# Recognition of a head decoration protein by a helical minibinder

The target, a head decoration protein from Fusobacteriaceae: MASFERKSYTQERGIKRIQGDMKVVLGKEEVTLETYTALAQSKTDGKFYKYVPGDADKGIIIGLYTGDKIVLTAAGKDVLGTITTQAIVGKEDIKGIDFGTDFTAITQLKQSGIIIVDTIDGTEEA

The starting design, a minibinder of 78 residues: SAELVRRMTAALRTARRSARERGLLGNANMFEAIAILLEEDDYEEALRQGSQVQFNPGDFPDTPEMREFRALKEALFQ

Here is the predicted structure of the unmutated complex.
Amino acid sequence: MASFERKSYTQERGIKRIQGDMKVVLGKEEVTLETYTALAQSKTDGKFYKYVPGDADKGIIIGLYTGDKIVLTAAGKDVLGTITTQAIVGKEDIKGIDFGTDFTAITQLKQSGIIIVDTIDGTEEA
Amino acid sequence: SAELVRRMTAALRTARRSARERGLLGNANMFEAIAILLEEDDYEEALRQGSQVQFNPGDFPDTPEMREFRALKEALFQ
């Protein structure tokens, strides 16, 4: 009984629970945003851009992009994107973060309300 | 009504300008996003998101324009 339940939870990697999606103004940049790409809010214009580790302007993760894959350009009209700051997601499903080199990303995600899991038993630890 | 929507869109753009002048870029982004939703006739999403927006009234000037914004927000977004 217990081993079956533990195996079941382990095999549920990538469990996603997204709440409170919101529309925000995306920044104009030449980038493709995939679903669950980490986003940062620019300190210069307040728009949402792809997260850039260590960047003075776009270096703090504020949420995950939850819309369909979109190709952004640096010109044209403002584009809205759907984001969340409340989620439980598998580490492998998050895009735009190299967890092997960006050692602050898990903490930044947690501070934004996004909890990273490997298994159901791998819950929020400080 | 169409008139109330038009007034709310204009009020959001006024509130966005005030937020930007005060460095409140999160509020400014949210106000503009709702204004765009209204212009795109996405009223369901605009109302849903508008009802969830939070801001501290004390962070904004006490002007007739900002008082109208708060009144319209209360009337439309409850």
């Amino acid at each position: 009984m217990a081993s079956f339940e533990r195996k079941s939870y382990t095999q549920e990697r990538g469990i996603k629970r997204i709440q409170g999606d919101m529309k925000v103004v995306l920044g104009k940049e030449e980038v493709t945003l995939e679903t669950y790409t980490a986003l940062a809010q620019s300190k210069t214009d307040g728009k949402f851009y792809k997260y850039v580790p260590g960047d003075a302007d776009k270096g703090i993760i504020i949420g995950l992009y939850t819309g369909d894959k979109i190709v952004l350009t640096a010109a044209g009209k403002d584009v809205l994107g759907t984001i969340t700051t409340q989620a439980i997601v598998g580490k492998e499903d998050i895009k735009g973060i190299d967890f092997g080199t960006d050692f602050t990303a898990i903490t930044q995600l947690k501070q934004s309300g996004i909890i990273i899991v490997d298994t159901i038993d791998g819950t929020e630890e400080a | 009504s169409a008139e109330l929507v038009r007034r709310m869109t204009a009020a959001l753009r006024t509130a966005r300008r005030s937020a930007r002048e005060r460095g409140l870029l999160g509020n400014a982004n949210m106000f503009e996003a709702i204004a765009i939703l209204l212009e795109e006739d996405d009223y369901e999403e605009a109302l849903r998101q508008g009802s969830q927006v939070q801001f501290n009234p004390g962070d904004f000037p006490d002007t007739p324009e900002m008082r109208e914004f708060r009144a319209l927000k209360e009337a439309l977004f409850q």

The site on the target combines strands and loops. Strand residues Lys23, Val24, Val25, Phe48 and Leu80 offer hydrocarbon surface, with the acidic Asp78 nearby. A more polar stretch runs from Gln41 to Lys47 and includes the loop of Lys43, Thr44 and Asp45. The binder lays its second helix across the site, while its first helix reaches the target's Asp45 and its third meets the target's Lys23.

All structures and outcomes here are computed rather than measured, so every effect on binding is a prediction. Each design is compared with the parent sequence, the best design up to that point.

## 1. Leucine 25 to methionine

The binder's Leu25, in the second helix, rests against the target from Lys43 to Gly46. The methionine variant is predicted to bind less strongly than the parent sequence. It has no reliable placement on the target, so contacts cannot explain the loss. Leucine stays.

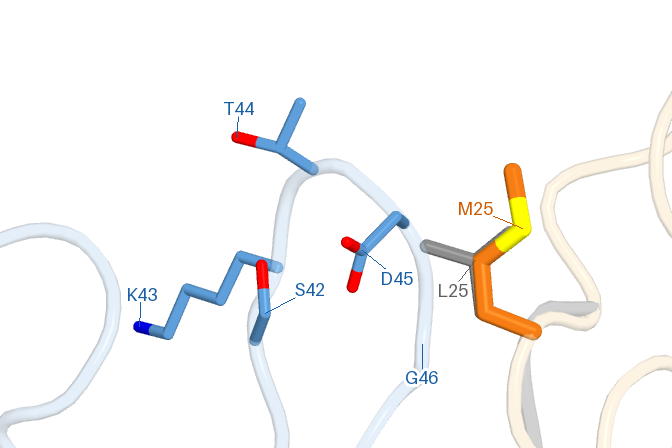
Leucine 25 (gray) to methionine (orange), with the variant laid onto the earlier design's pose beside target residues Ser42 to Gly46 (blue). Here and below, any dashes link polar atoms that lie close in one sampled model; the description keeps to bonds found in a majority of the models.

## 2. Leucine 25 to histidine

A polar ring replaces the same loop-facing leucine. Binding is expected to fall. His25 touches the target's Gly46, and its backbone hydrogen-bonds to the target's Gln41. Elsewhere, binder Arg20 loses its hydrogen bond to target Asp45, and binder Asn29 no longer packs against Gly46. These losses may outweigh the new bond, and the edit is dropped.

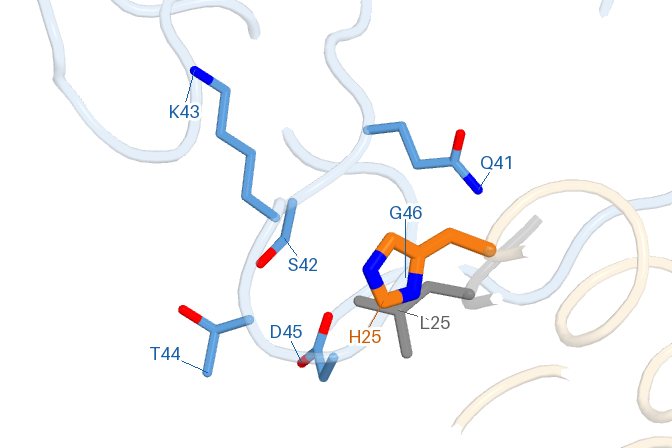
Leucine 25 to histidine, with target residues Gln41 to Gly46.

## 3. Leucine 25 to tyrosine

This edit puts a larger aromatic group where leucine meets the target's Lys43 loop. In the prediction, it seems to hurt binding badly. No dependable bound arrangement emerges; possibly a rigid ring is hard to accommodate beside the loop. The parent sequence stands.

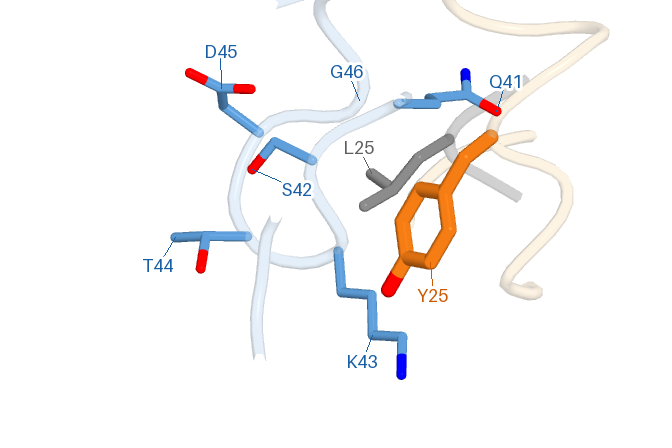
Leucine 25 to tyrosine, beside the target's stretch from Gln41 to Gly46.

## 4. Alanine 33 to valine

The binder's Ala33, in the second helix, touches only the target's Val24. With valine, predicted affinity increases, and this design becomes the parent sequence.

Val33 reaches the target's Lys23 and Leu80 as well as Val24, so its extra methyl groups probably fill nonpolar space that alanine leaves open. Contacts at the loop also change. Binder Arg16 takes over from Arg20 in bonding to the backbone of target Asp45, and sits near the like charge of target Lys47. Binder Leu25 leaves the target's Thr44 and Asp45 and gains a backbone hydrogen bond to Gln41.

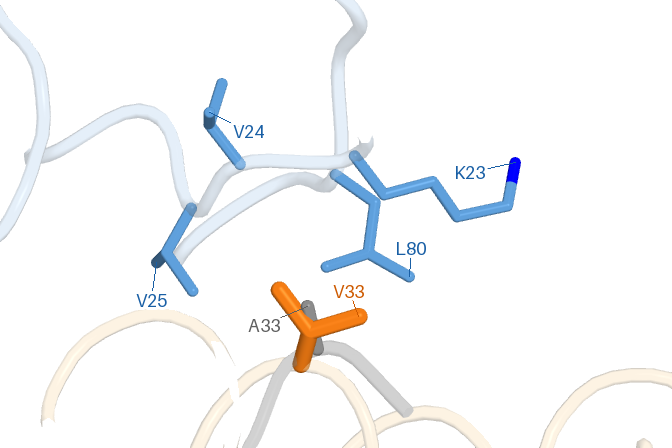
Alanine 33 to valine, with target residues Lys23, Val24, Val25 and Leu80.

## 5. Glutamate 32 to asparagine

The binder's Glu32, in the second helix, lies against the target's Val25 and near the like charge of its Asp78. Given the shorter, neutral asparagine, the binder will likely bind much worse. The model cannot place the variant with confidence. Whatever glutamate supplies, perhaps reach or helix stability, appears to outweigh any repulsion, and it is kept.

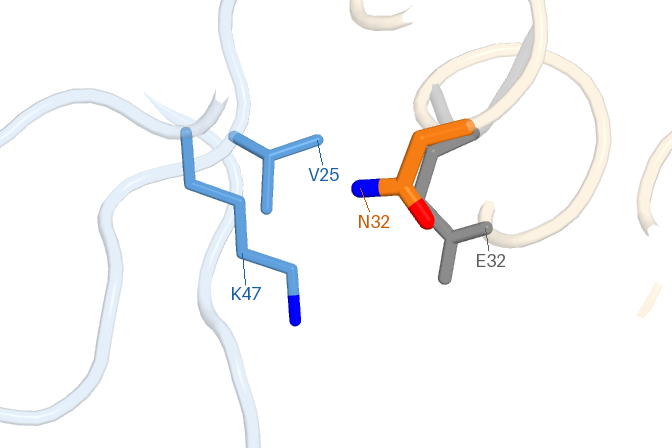
Glutamate 32 to asparagine, with the variant laid onto the earlier design's pose near target residues Val25 and Lys47.

## 6. Isoleucine 36 to valine

In the parent sequence, Ile36 of the second helix covers the target's Val25 and Leu80. The valine variant, one carbon smaller, is predicted to bind far less strongly. Its position on the target is uncertain, but valine may be too short to span this hydrophobic patch. Isoleucine remains.

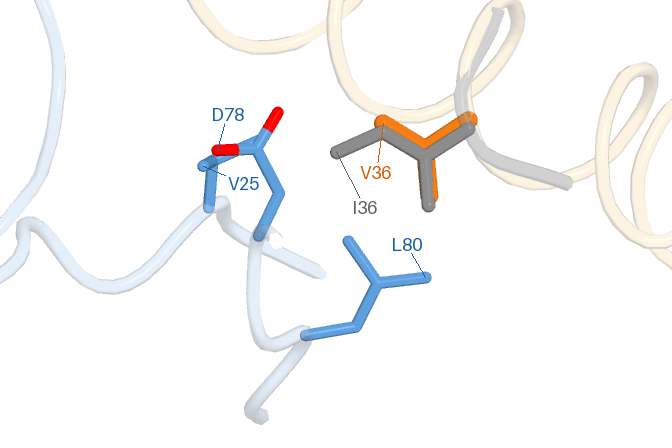
Isoleucine 36 to valine, with target residues Val25, Asp78 and Leu80.

## 7. Glutamine 49 to histidine

The binder's Gln49, in the third helix, leans on the target's Lys23. With histidine, the model expects binding to hold. The ring meets the same lysine, suggesting that either polar side chain can supply this contact. The edit is not carried forward.

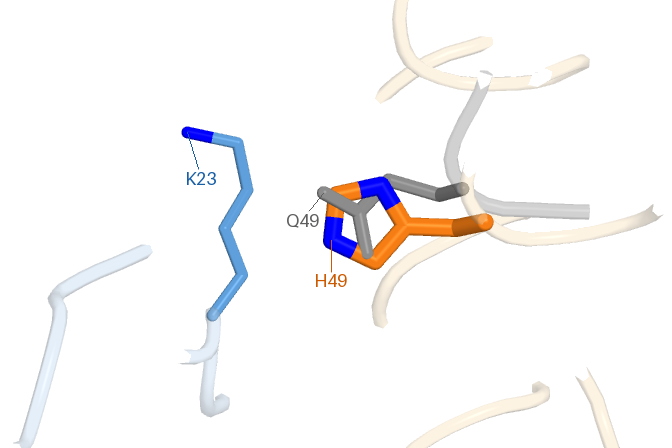
Glutamine 49 to histidine, beside the target's Lys23.

## 8. Isoleucine 36 to tryptophan

The largest side chain now replaces the isoleucine over the target's Val25 and Leu80. The edit seems to hurt predicted binding severely and is discarded. No convincing complex results, plausibly because the indole is too bulky for the space between helix and strands.

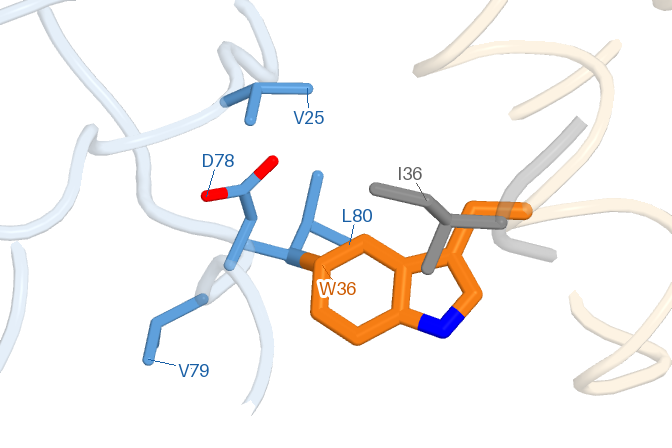
Isoleucine 36 to tryptophan, with target residues Val25, Asp78, Val79 and Leu80.

## 9. Glutamate 32 to isoleucine

A hydrophobic residue replaces the glutamate next to the target's Val25 and Asp78. Computed affinity decreases sharply, and the binding geometry is unresolved. Both isoleucine and asparagine remove the charge and shorten the side chain, so either property could matter. Glutamate stays.

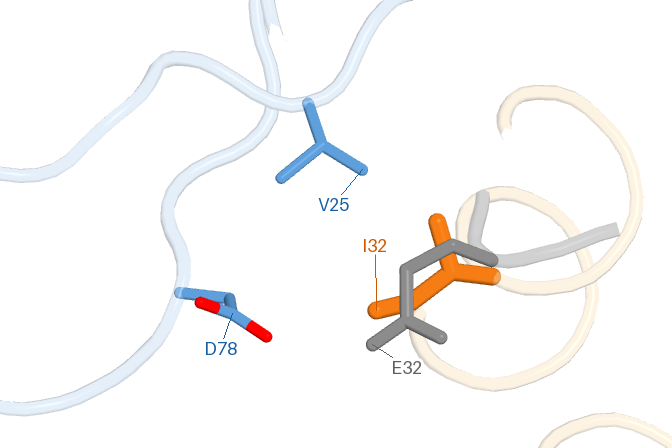
Glutamate 32 to isoleucine, near target residues Val25 and Asp78.

## 10. Leucine 25 to glutamate

The binder's Leu25 now contacts the target's Gln41, Lys43 and Gly46. Given glutamate, the binder will likely bind about as well as before. Glu25 only grazes Gln41 and Gly46, but binder Arg20 gains a hydrogen bond to the Lys43 backbone, and binder Arg16 is no longer close to target Lys47. These changes may offset the lost packing. The parent sequence is retained.

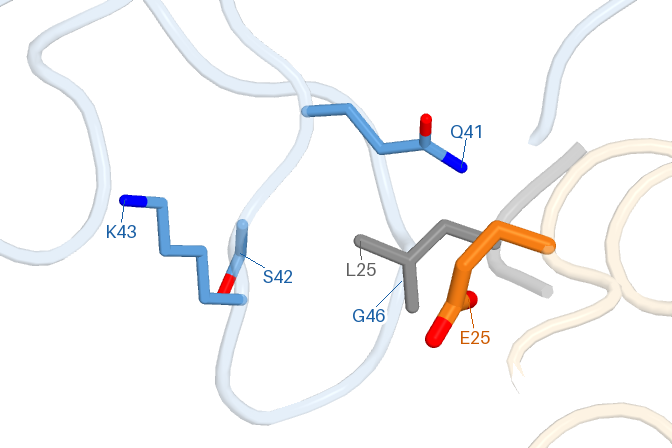
Leucine 25 to glutamate, with target residues Gln41, Ser42, Lys43 and Gly46.

## 11. Glutamate 45 to tyrosine

The binder's Glu45, in the third helix, lies along the target's Lys23. The tyrosine variant is modelled as binding far less strongly than the parent sequence, with no trustworthy placement. An acid probably complements the positive lysine better than a neutral ring does, and Glu45 is kept.

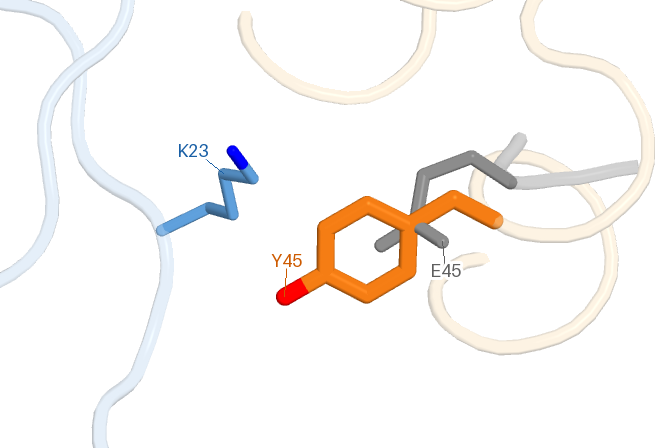
Glutamate 45 to tyrosine, beside the target's Lys23.

## 12. Arginine 20 to leucine

The binder's Arg20, in the first helix, hydrogen-bonds to the backbone of the target's Thr44 and rests on its Asp45. For leucine, the model expects binding to rise greatly, and this design becomes the parent sequence.

Leu20 keeps the Asp45 contact and gives up the hydrogen bond, so contacts alone do not explain the gain. Leucine may cover the loop at a lower cost, since a long, charged arginine must shed water and lose flexibility to sit there.

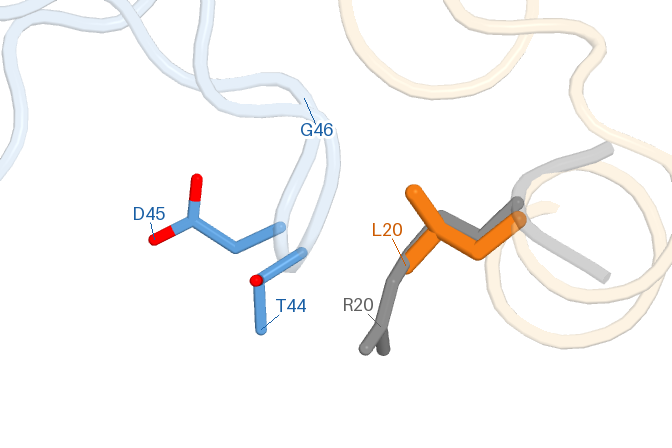
Arginine 20 to leucine, with target residues Thr44, Asp45 and Gly46.

## 13. Methionine 30 to phenylalanine

The binder's Met30, in the second helix, just brushes the target's Lys23. Phenylalanine seems to hurt modelled binding. The ring finds no lasting contact, and the binder shifts on the target, which suggests that even a marginal residue can affect how the helix sits. Methionine remains.

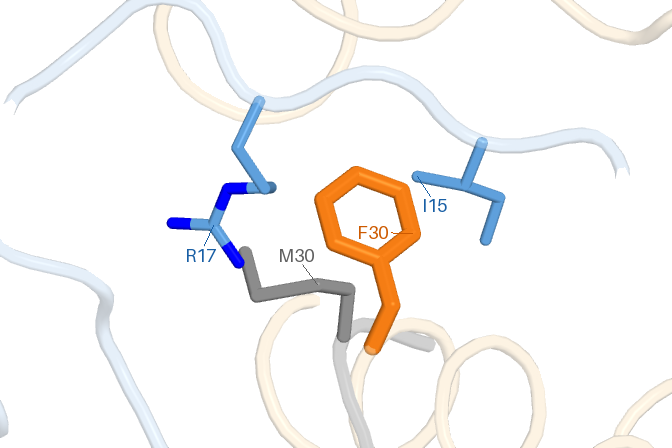
Methionine 30 to phenylalanine, with the old binder laid onto the new pose and target residues Ile15 and Arg17 drawn.

## 14. Leucine 20 to glycine

This edit removes the side chain that rests on the target's Asp45. Predicted affinity decreases steeply. Gly20 makes only a faint contact with the target's Lys43; lost packing and a more flexible helix could both contribute. Leucine is kept.

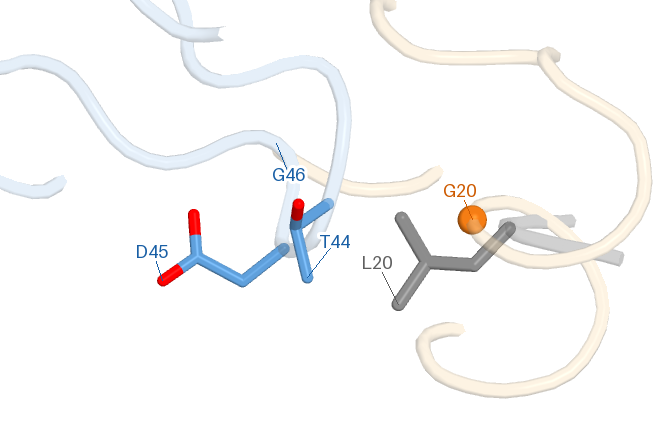
Leucine 20 to glycine, beside target residues Thr44, Asp45 and Gly46.

## 15. Isoleucine 36 to leucine

An isomer replaces the isoleucine on the target's Val25 and Leu80. The binder will likely bind much as it did. Leu36 covers both residues, so aliphatic size appears to matter more than the point of branching. The parent sequence keeps isoleucine.

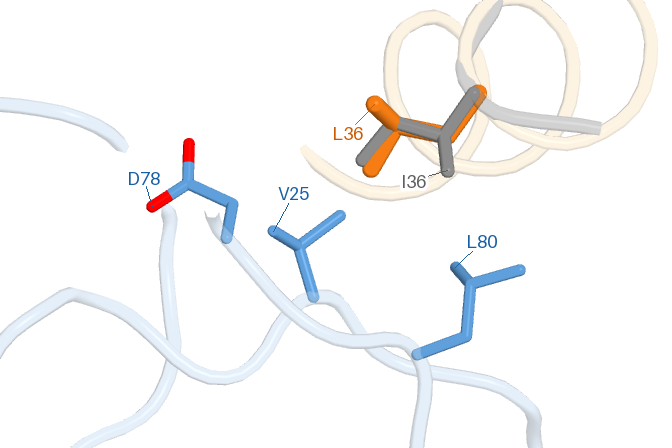
Isoleucine 36 to leucine, with target residues Val25, Asp78 and Leu80.

## 16. Leucine 25 to threonine

The binder's Leu25 lies against the target's Gln41 and Lys43, with its backbone bonded to Gln41. The threonine variant is predicted to bind less strongly than the parent sequence. Thr25 preserves these contacts, adds a hydrogen bond to Gln41 and touches the target's Gly46, so the contacts do not account for the decline. The edit is dropped.

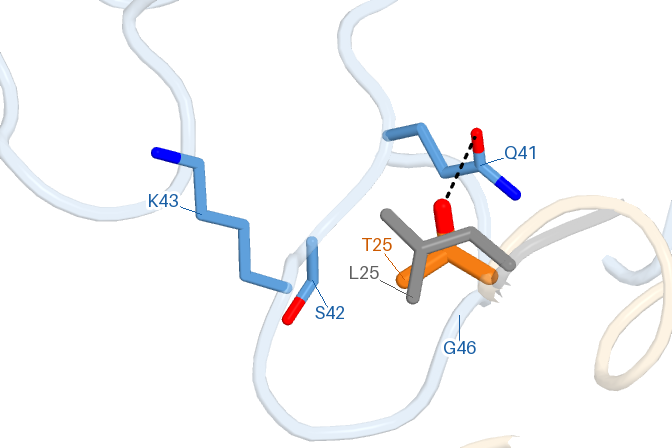
Leucine 25 to threonine, with target residues Gln41, Ser42, Lys43 and Gly46.

## 17. Leucine 20 to phenylalanine

An aromatic ring replaces the leucine on the target's Asp45. Binding is expected to fall a long way. Phe20 spreads across the target from Lys43 to Gly46, while binder Leu25 loses its contact with Lys43. The ring may crowd the loop at its neighbour's expense, and Leu20 stays.

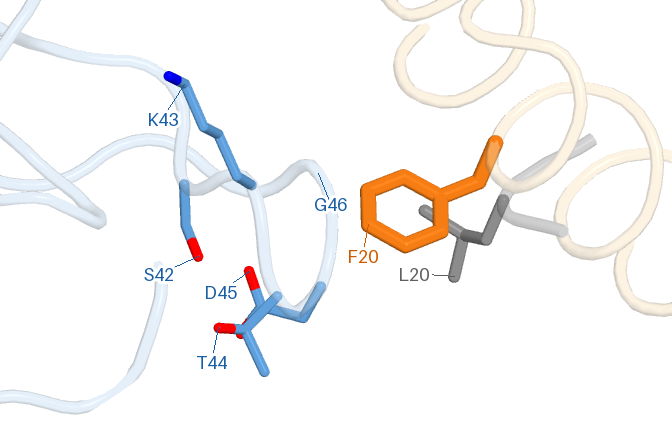
Leucine 20 to phenylalanine, with target residues Ser42 to Gly46.

## 18. Glutamate 44 to aspartate

The binder's Glu44, in the third helix, has no persistent contact with the target. Shortening it seems not to matter for predicted binding. Aspartate keeps the charge and likewise finds no partner, which probably explains the indifference. The parent sequence is unchanged.

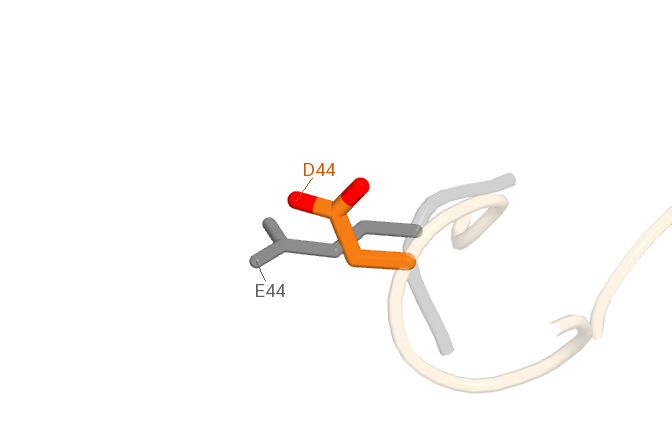
Glutamate 44 to aspartate, with no target residue close enough to be drawn.

## 19. Isoleucine 36 to phenylalanine

A flat ring replaces the branched side chain on the target's Val25 and Leu80. Computed affinity decreases greatly. Phe36 keeps both contacts and adds the target's Asp78 and Val79. However, binder Asn29 loses its hydrogen bond to the Val25 backbone, and binder Val33 and Leu37 come away from Leu80. The ring may prop the helix off the strands, and the edit is not kept.

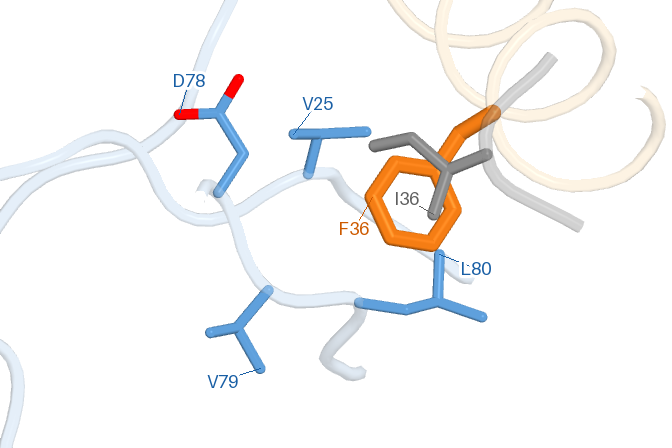
Isoleucine 36 to phenylalanine, with target residues Val25, Asp78, Val79 and Leu80.

## What the target asks of a binder

The best design carries two edits, alanine 33 to valine and arginine 20 to leucine. It is predicted to bind far better than the starting design, and its interface is modelled with confidence.

Its sequence: SAELVRRMTAALRTARRSALERGLLGNANMFEVIAILLEEDDYEEALRQGSQVQFNPGDFPDTPEMREFRALKEALFQ

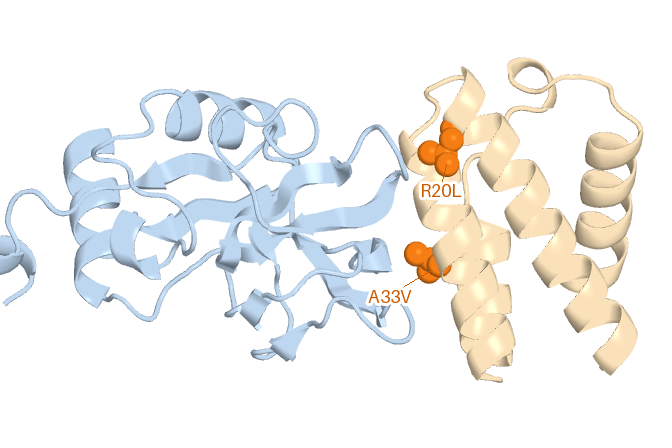
The whole final complex, with the target pale blue, the binder pale orange and the side chains that differ from the start as orange spheres.

The predictions favor closely fitted aliphatic side chains over the target's Lys23, Val24, Val25 and Leu80. On the binder, this means valine rather than alanine at 33, and isoleucine or leucine at 36, where both a smaller residue and aromatic rings cost heavily. Binder Leu37 adds packing, while Asn29 and Arg16 hydrogen-bond to the target's backbone, although no edit tests these three.

At the target's polar loop, the predictions favor leucine at binder position 20 over arginine, glycine and phenylalanine. At binder position 25, leucine and glutamate do about equally well, ahead of methionine, histidine, threonine and especially tyrosine. The binder's Glu45, which forms a salt bridge with target Lys23 in the final complex, is worth keeping, as is its Glu32 despite the nearby like charge. Binder position 49 accepts glutamine or histidine, and 44 accepts either acid.

The main thing to avoid is aromatic bulk: phenylalanine, tyrosine or tryptophan lowers predicted binding wherever it is tried, even when the ring touches more of the target. The predictions favor side chains that fill the available space and leave their neighbours' contacts intact.